# Shaping a nanobody against Immunity protein 22

The starting design was a 112-residue nanobody set against a surface, made mostly of loops, on bacterial Immunity protein 22. All structures and changes in binding described here were computed, and none was confirmed by measurement.

Target sequence: MEQEGFVSVWAGVFETDQALKEYFDDIAGRDISPFSLDFFDGCDIYPFDIDFSERSVHEFTTDPEVLVCHYSEGTAIGPELKKLFPQGLEQPCNTAILVYNYRYDPEESGFNPNAPVTFLGAVPCDLD

Starting nanobody: EVQLVESGGGLVQAGGSLRLSCVASGITFLSKVMAWYRQPPGNERDWVATIDDDSTYYADSVKGRFTVSRDNAKNTLYLQMNSLEPEDTATYYCWDAKYNIWGQGTLVTVSS

Predicted structure:
């Protein structure tokens, strides 16, 4: 659900920035992306503002602070993710997807367990 | 159409070794990033190893015992598993990052 002061974070693996971009591209001219199919039941209207999101491919890491360090709010988000994953991520990831002002709930939308990204959690992040 | 088929699983005693293969078809070359996962009976799928070109990464539980490698001429990804333990019992899956596809899996059973 849309919620100010939170950021929802996914992590995973993509070969290139182009592959990550295609993960958000319209599949069939229906404004439905693979990301929507995997986490939003293929809805063509996101319950959040897609323009309030960031994503890119970087180096592989298991450290939540390294995962997000180059993002706009990485300094605020990293320590909060570390609280969720004090031993680090379960696998190395080279990509994060951040959706600001949104609190994703996998129980409401369901999700594809075979997706190339995993939902890590929603953490506090004030954009003020 | 790209397909992944794992093989080489079976029953092995603790301390033994197995080499798993993952043959990719429908492509000329293996993808840059590929991985092995495993699903123990009644449990979630766990990450085992990743290969990114020549760089390799391993889960702590298998580090030093398992080796991921590739043979691009045969379009085959390998997992060499040494010093197997009963906790390694699982169905092992191959994953291709480019196409986001999974193989059907190969069962490894490690008896004590």
């Amino acid at each position: 659900m849309e919620q100010e002061g939170f950021v929802s974070v996914w992590a995973g693996v993509f070969e290139t920035d182009q592959a990550l971009k295609e993960y958000f591209d319209d599949i069939a001219g229906r404004d439905i992306s693979p990301f929507s199919l995997d986490f939003f039941d293929g809805c063509d209207i996101y319950p959040f503002d897609i323009d309030f999101s960031e994503r890119s491919v970087h180096e592989f890491t298991t450290d939540p602070e390294v995962l997000v360090c180059h993002y706009s709010e990485g300094t605020a988000i990293g320590p909060e993710l570390k609280k969720l994953f004090p031993q680090g991520l379960e696998q190395p990831c080279n990509t994060a997807i951040l959706v600001y002002n949104y609190r994703y709930d996998p129980e409401e939308s369901g999700f594809n367990p075979n997706a190339p990204v995993t939902f890590l959690g929603a953490v506090p992040c004030d954009l003020d | 159409e790209v397909q992944l088929v794992e093989s080489g699983g079976g029953l092995v005693q603790a301390g033994g070794s197995l080499r798993l293969s993952c043959v990719a078809s429908g492509i000329t070359f293996l993808s840059k990033v590929m991985a092995w996962y495993r699903q123990p009976p009644g449990n979630e799928r766990d990450w085992v190893a990743t290969i990114d070109d020549d760089s390799t990464y391993y889960a702590d539980s298998v580090k030093g015992r398992f080796t991921v490698s590739r043979d691009n001429a045969k379009n085959t990804l390998y997992l060499q598993m040494n010093s197997l333990e009963p906790e390694d019992t699982a169905t092992y899956y191959c994953w291709d990052a480019k196409y986001n596809i999974w193989g059907q899996g190969t069962l490894v059973t490690v008896s004590s």

Residues are numbered sequentially along each chain, not by an antibody scheme. In the binder's CDR1, K32 and V33 made backbone hydrogen bonds to target E15. CDR2 lay against target F60 and P92, while CDR3 reached V13, E15, N114 and P116. From the framework, Y37 and W47 met target Q91, and R45 and W102 met target N114. Each candidate was built on the best design so far, called the template, and all edits were to the binder.

## 1. D52->N and K98->R

D52 in CDR2 rested on target F60, and K98 in CDR3 on target E15. Predicted affinity following the two edits turned out higher, and this candidate became the template.

Both new residues kept the same partners. A neutral amide may suit a phenyl ring better than a carboxylate does, and arginine preserved a positive charge beside the glutamate, but neither edit was tested alone.

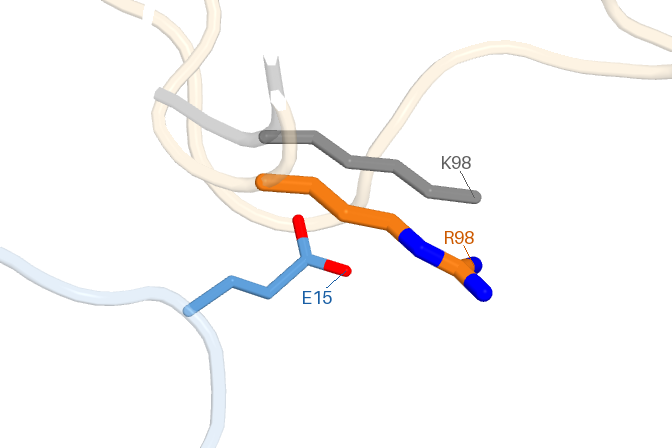
K98->R beside target E15, with the old side chain gray, the new one orange and the target blue. Here and below, any dashes link polar atoms that lie close in one sampled model; some don't hold up in repeat predictions, and the text doesn't count them.

## 2. V33->Y and R98->N

Besides its backbone bond, V33 touched target E15 and F60, while R98 lay against E15. The modelled effect of the edits was a far looser hold, and the template stayed.

No reliable pose emerged. Tyrosine may have crowded the backbone bond, or the loss of a positive charge near E15 may have mattered.

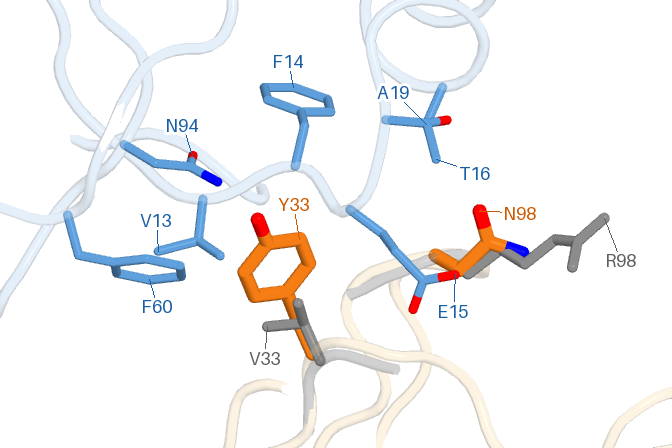
V33->Y and R98->N laid onto the template's pose, near target V13, E15 and F60.

## 3. T50->W and W95->V

T50 in CDR2 only grazed target F60, whereas W95 in CDR3 covered target V13 and P116. Adding these edits was predicted to make binding much weaker, and both were dropped.

The binder could not be placed with confidence. Valine probably left a hydrophobic patch uncovered, and tryptophan may not have fitted at position 50, but their effects could not be separated.

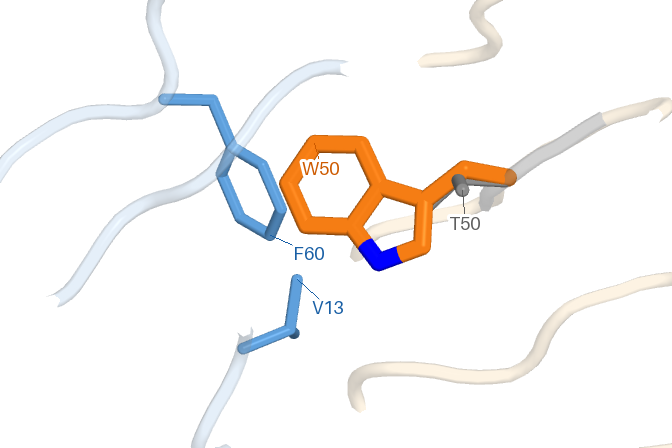
T50->W overlaid on the template's pose, with target V13 and F60.

## 4. Y57->M

Y57 in CDR2 leaned on target F60 and P92. The complex bearing methionine was predicted to be tighter, and the edit joined the template.

M57 kept both partners, although binder V33 lost its contact with F60. A flexible, nonpolar chain may have fitted the two rings more comfortably than a rigid phenol.

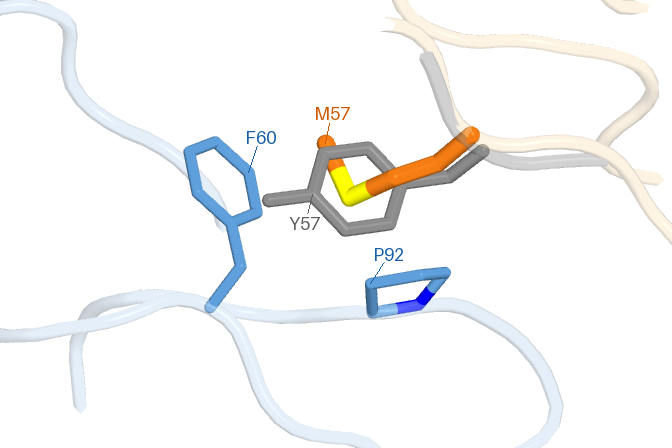
Y57->M with target F60 and P92.

## 5. N100->H

N100 in CDR3 sat against target P116. In this model, histidine appeared to leave the nanobody worse at binding, so asparagine stayed.

H100 retained P116, reached target F14 and formed a hydrogen bond to the backbone of target V13. These gains did not explain the decline, though accommodating a ring may have carried a cost.

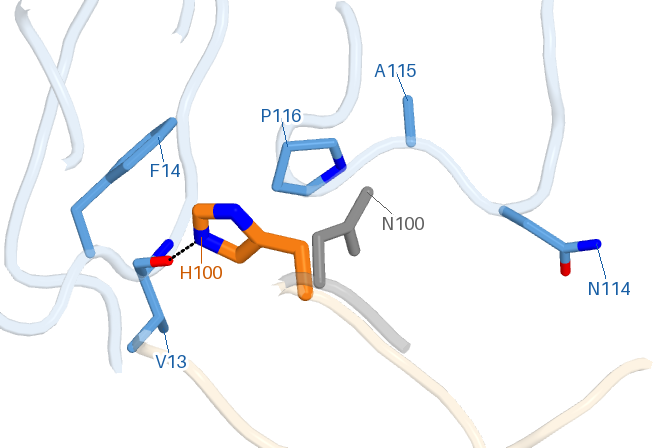
N100->H among target V13, F14, N114 and P116.

## 6. F29->E

F29 in CDR1 had no lasting contact with the target. Computed affinity after the edit came out higher, and E29 was carried forward.

The glutamate made no steady contact either, so the interface offered no explanation. An indirect effect on the shape of CDR1 was one possibility.

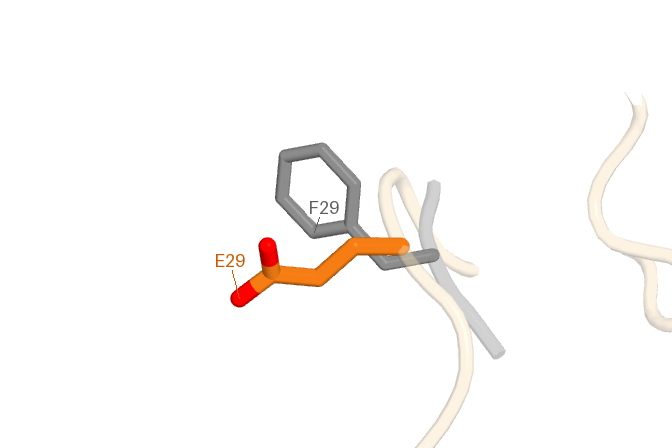
F29->E, with no target residue near enough to be drawn.

## 7. A97->P

A97 in CDR3 nestled against target E15. With proline, the predicted hold was far looser, and the template was retained.

P97 touched target V13 instead. Binder V33 lost its backbone bond to E15, R45 its bond to the backbone of target P113, and W102 its contact with target N114. Proline's constrained backbone probably reshaped CDR3 and shifted the binder.

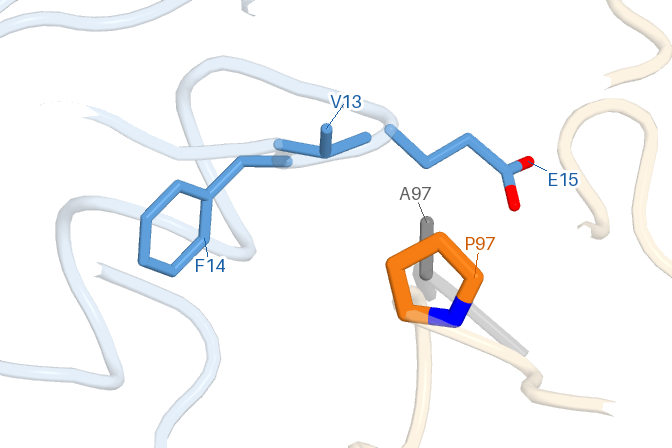
A97->P beside target V13, F14 and E15.

## 8. S31->D and N100->Y

S31 in CDR1 brushed target E15, and N100 rested on target P116. Together, the edits were expected to weaken binding greatly, and neither was kept.

D31 put a negative charge close to E15. Y100 still met P116, but binder W95 lost that contact, T50 left target F60, and R45 lost its bond to target P113. Charge repulsion and the bulk of tyrosine could both have contributed.

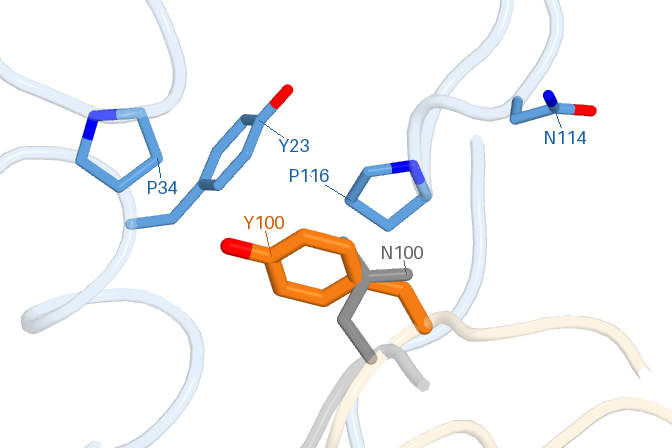
N100->Y with target Y23, P34, N114 and P116.

## 9. T50->R

In the template, T50 lay against target F60. The modelled complex bearing arginine was far looser, and the edit was discarded.

No dependable arrangement was found. A long, charged side chain was probably a poor substitute for compact threonine beside an aromatic ring.

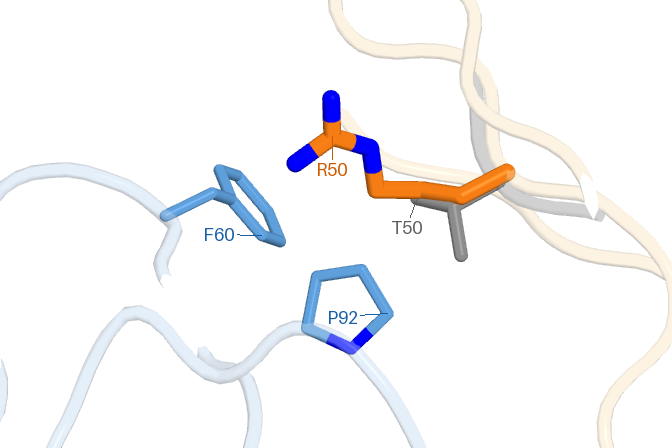
T50->R superimposed on the template's pose, near target F60 and P92.

## 10. A97->L

The small side chain of A97 adjoined target E15. In the model, leucine left the nanobody much worse at binding, and alanine stayed.

The candidate had no well-defined pose. As leucine lacks proline's backbone constraint, the result suggested that space was also limiting here.

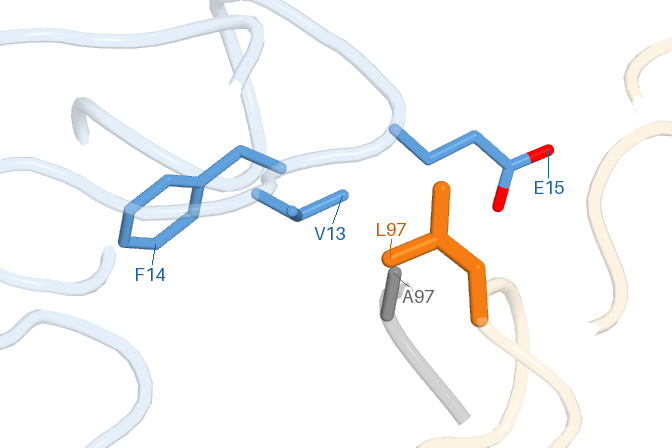
A97->L near target V13, F14 and E15.

## 11. N52->K

N52 touched target F60. Predicted affinity with lysine turned out far lower, and the template stood.

The new contacts could not be established. Both aspartate and asparagine had fitted here, which pointed to lysine's length or positive charge as the difficulty.

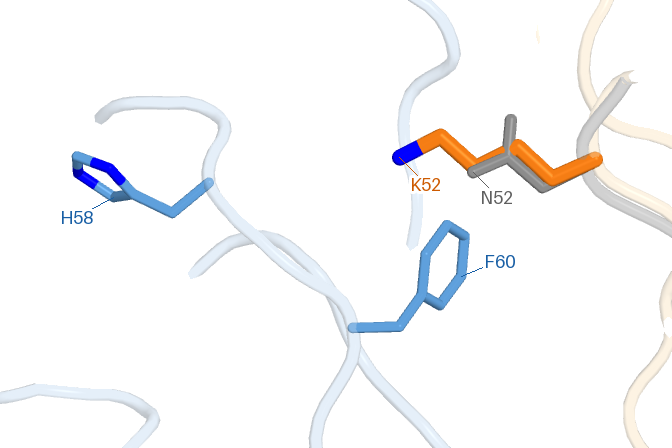
N52->K laid onto the template's pose, with target H58 and F60.

## 12. A97->K

This edit put a positive charge where alanine met target E15. Its computed effect was a much looser hold, and it was not adopted.

No trustworthy pose resulted. Any attraction to the glutamate was apparently outweighed by size, in keeping with the leucine candidate.

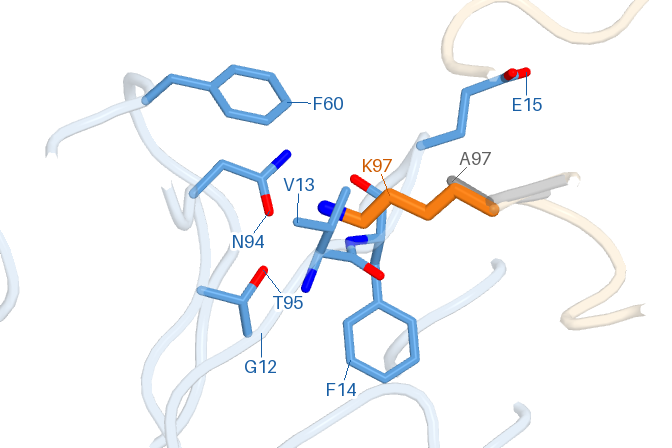
A97->K overlaid on the template's pose, near target V13, F14, E15 and F60.

## 13. N100->T

N100 made its contact with target P116. Introducing threonine was predicted to leave binding about the same, and the template kept asparagine.

T100 touched target F14 as well as P116, and binder A97 gained target V13 and F14. However, binder R45 lost its bond to P113, and W102 its contact with N114. These shifts may have cancelled out, with a small polar residue fitting more easily than a ring.

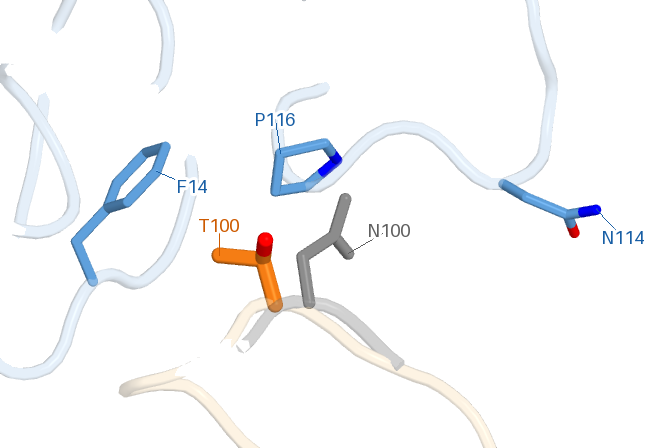
N100->T with target F14, N114 and P116.

## 14. V33->N

V33 both pressed against target E15 and made a backbone hydrogen bond to it. The complex bearing asparagine was predicted to be far looser, so valine remained.

The binder's position was left uncertain. Although a backbone bond needs no particular side chain, nonpolar, branched valine may have held the backbone where the bond could form.

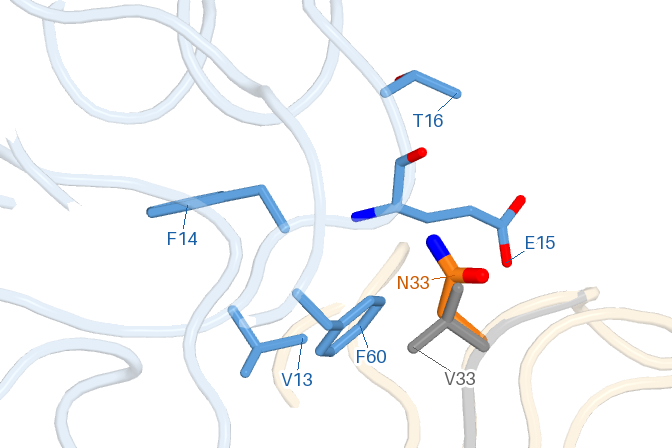
V33->N superimposed on the template's pose, near target V13, E15 and F60.

## 15. S31->N and T50->D

S31 lightly touched target E15, and T50 contacted target F60. In this model, the pair of edits left the nanobody far worse at binding, and both were set aside.

No convincing pose was obtained. Burying a carboxylate against F60 would probably be costly, though a contribution from N31 could not be excluded.

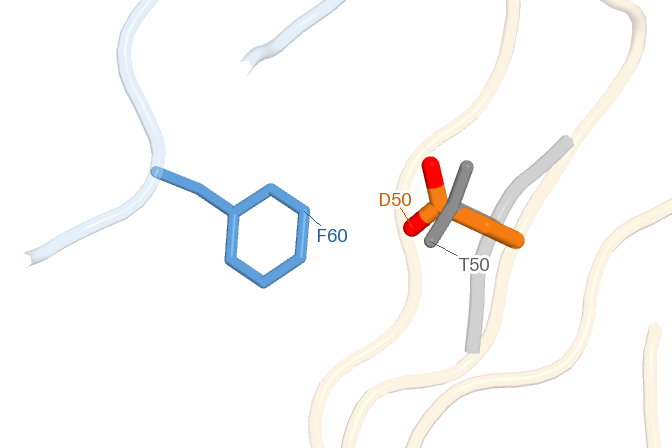
T50->D laid onto the template's pose, beside target F60.

## 16. V33->I and A97->R

V33 and A97 both lay against target E15, with V33 also supplying its backbone bond. Computed affinity following the edits turned out far lower, and the template was unchanged.

I33 kept its hold on E15 and added target V13 and F60. R97 touched V13 instead of E15 and bonded to its backbone, while binder N100 bonded to the backbone of target N114. Yet binder R45 lost its bonds to P113 and N114, and T50 lost F60. Given the other results at position 97, arginine may have displaced the binder, although neither edit was isolated.

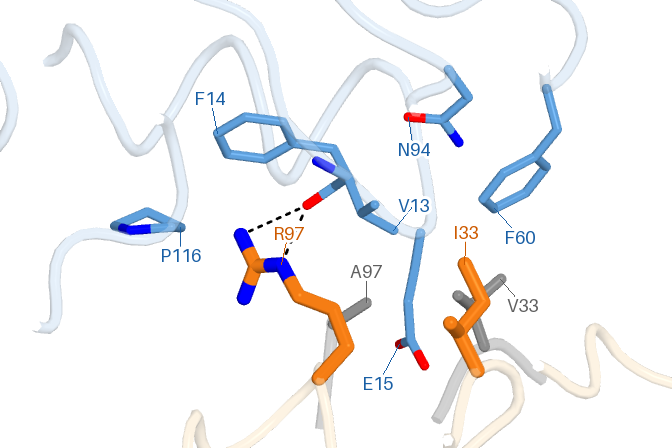
V33->I and A97->R among target V13, F14, E15 and F60.

## The resulting design and what the target favored

The best design was candidate 6, carrying F29->E, D52->N, Y57->M and K98->R. It was predicted to bind far better than the starting design, with a confidently modelled interface.

Final sequence: EVQLVESGGGLVQAGGSLRLSCVASGITELSKVMAWYRQPPGNERDWVATINDDSTMYADSVKGRFTVSRDNAKNTLYLQMNSLEPEDTATYYCWDARYNIWGQGTLVTVSS

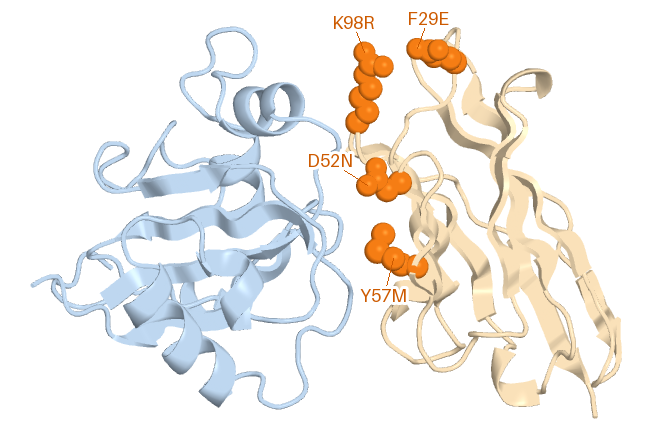
The final complex, with the target pale blue, the binder pale orange and the side chains that differ from the start as orange spheres.

The predictions favored a binder that surrounded target E15, using backbone bonds from K32 and V33, a compact nonpolar side chain at 33, alanine at 97 and probably a positive residue at 98. Against target F60, they favored short, neutral residues at 50 and 52 and flexible methionine at 57. Binder W95 covered target V13 and P116, beside a small polar residue, asparagine or threonine, at 100. The framework contacts of Y37, R45, W47 and W102 completed the interface, though these positions were never varied. Glutamate at 29 was favored for reasons the contacts did not reveal.

The predictions argued against residues larger than alanine at 97, asparagine at 33, long positive side chains at 50 or 52, and rings at 100. Less certainly, because the edits came in pairs, they disfavored acids at 31 or 50 and a smaller residue at 95. Added contacts alone did not raise predicted affinity, and the edits that were kept largely preserved the existing fit.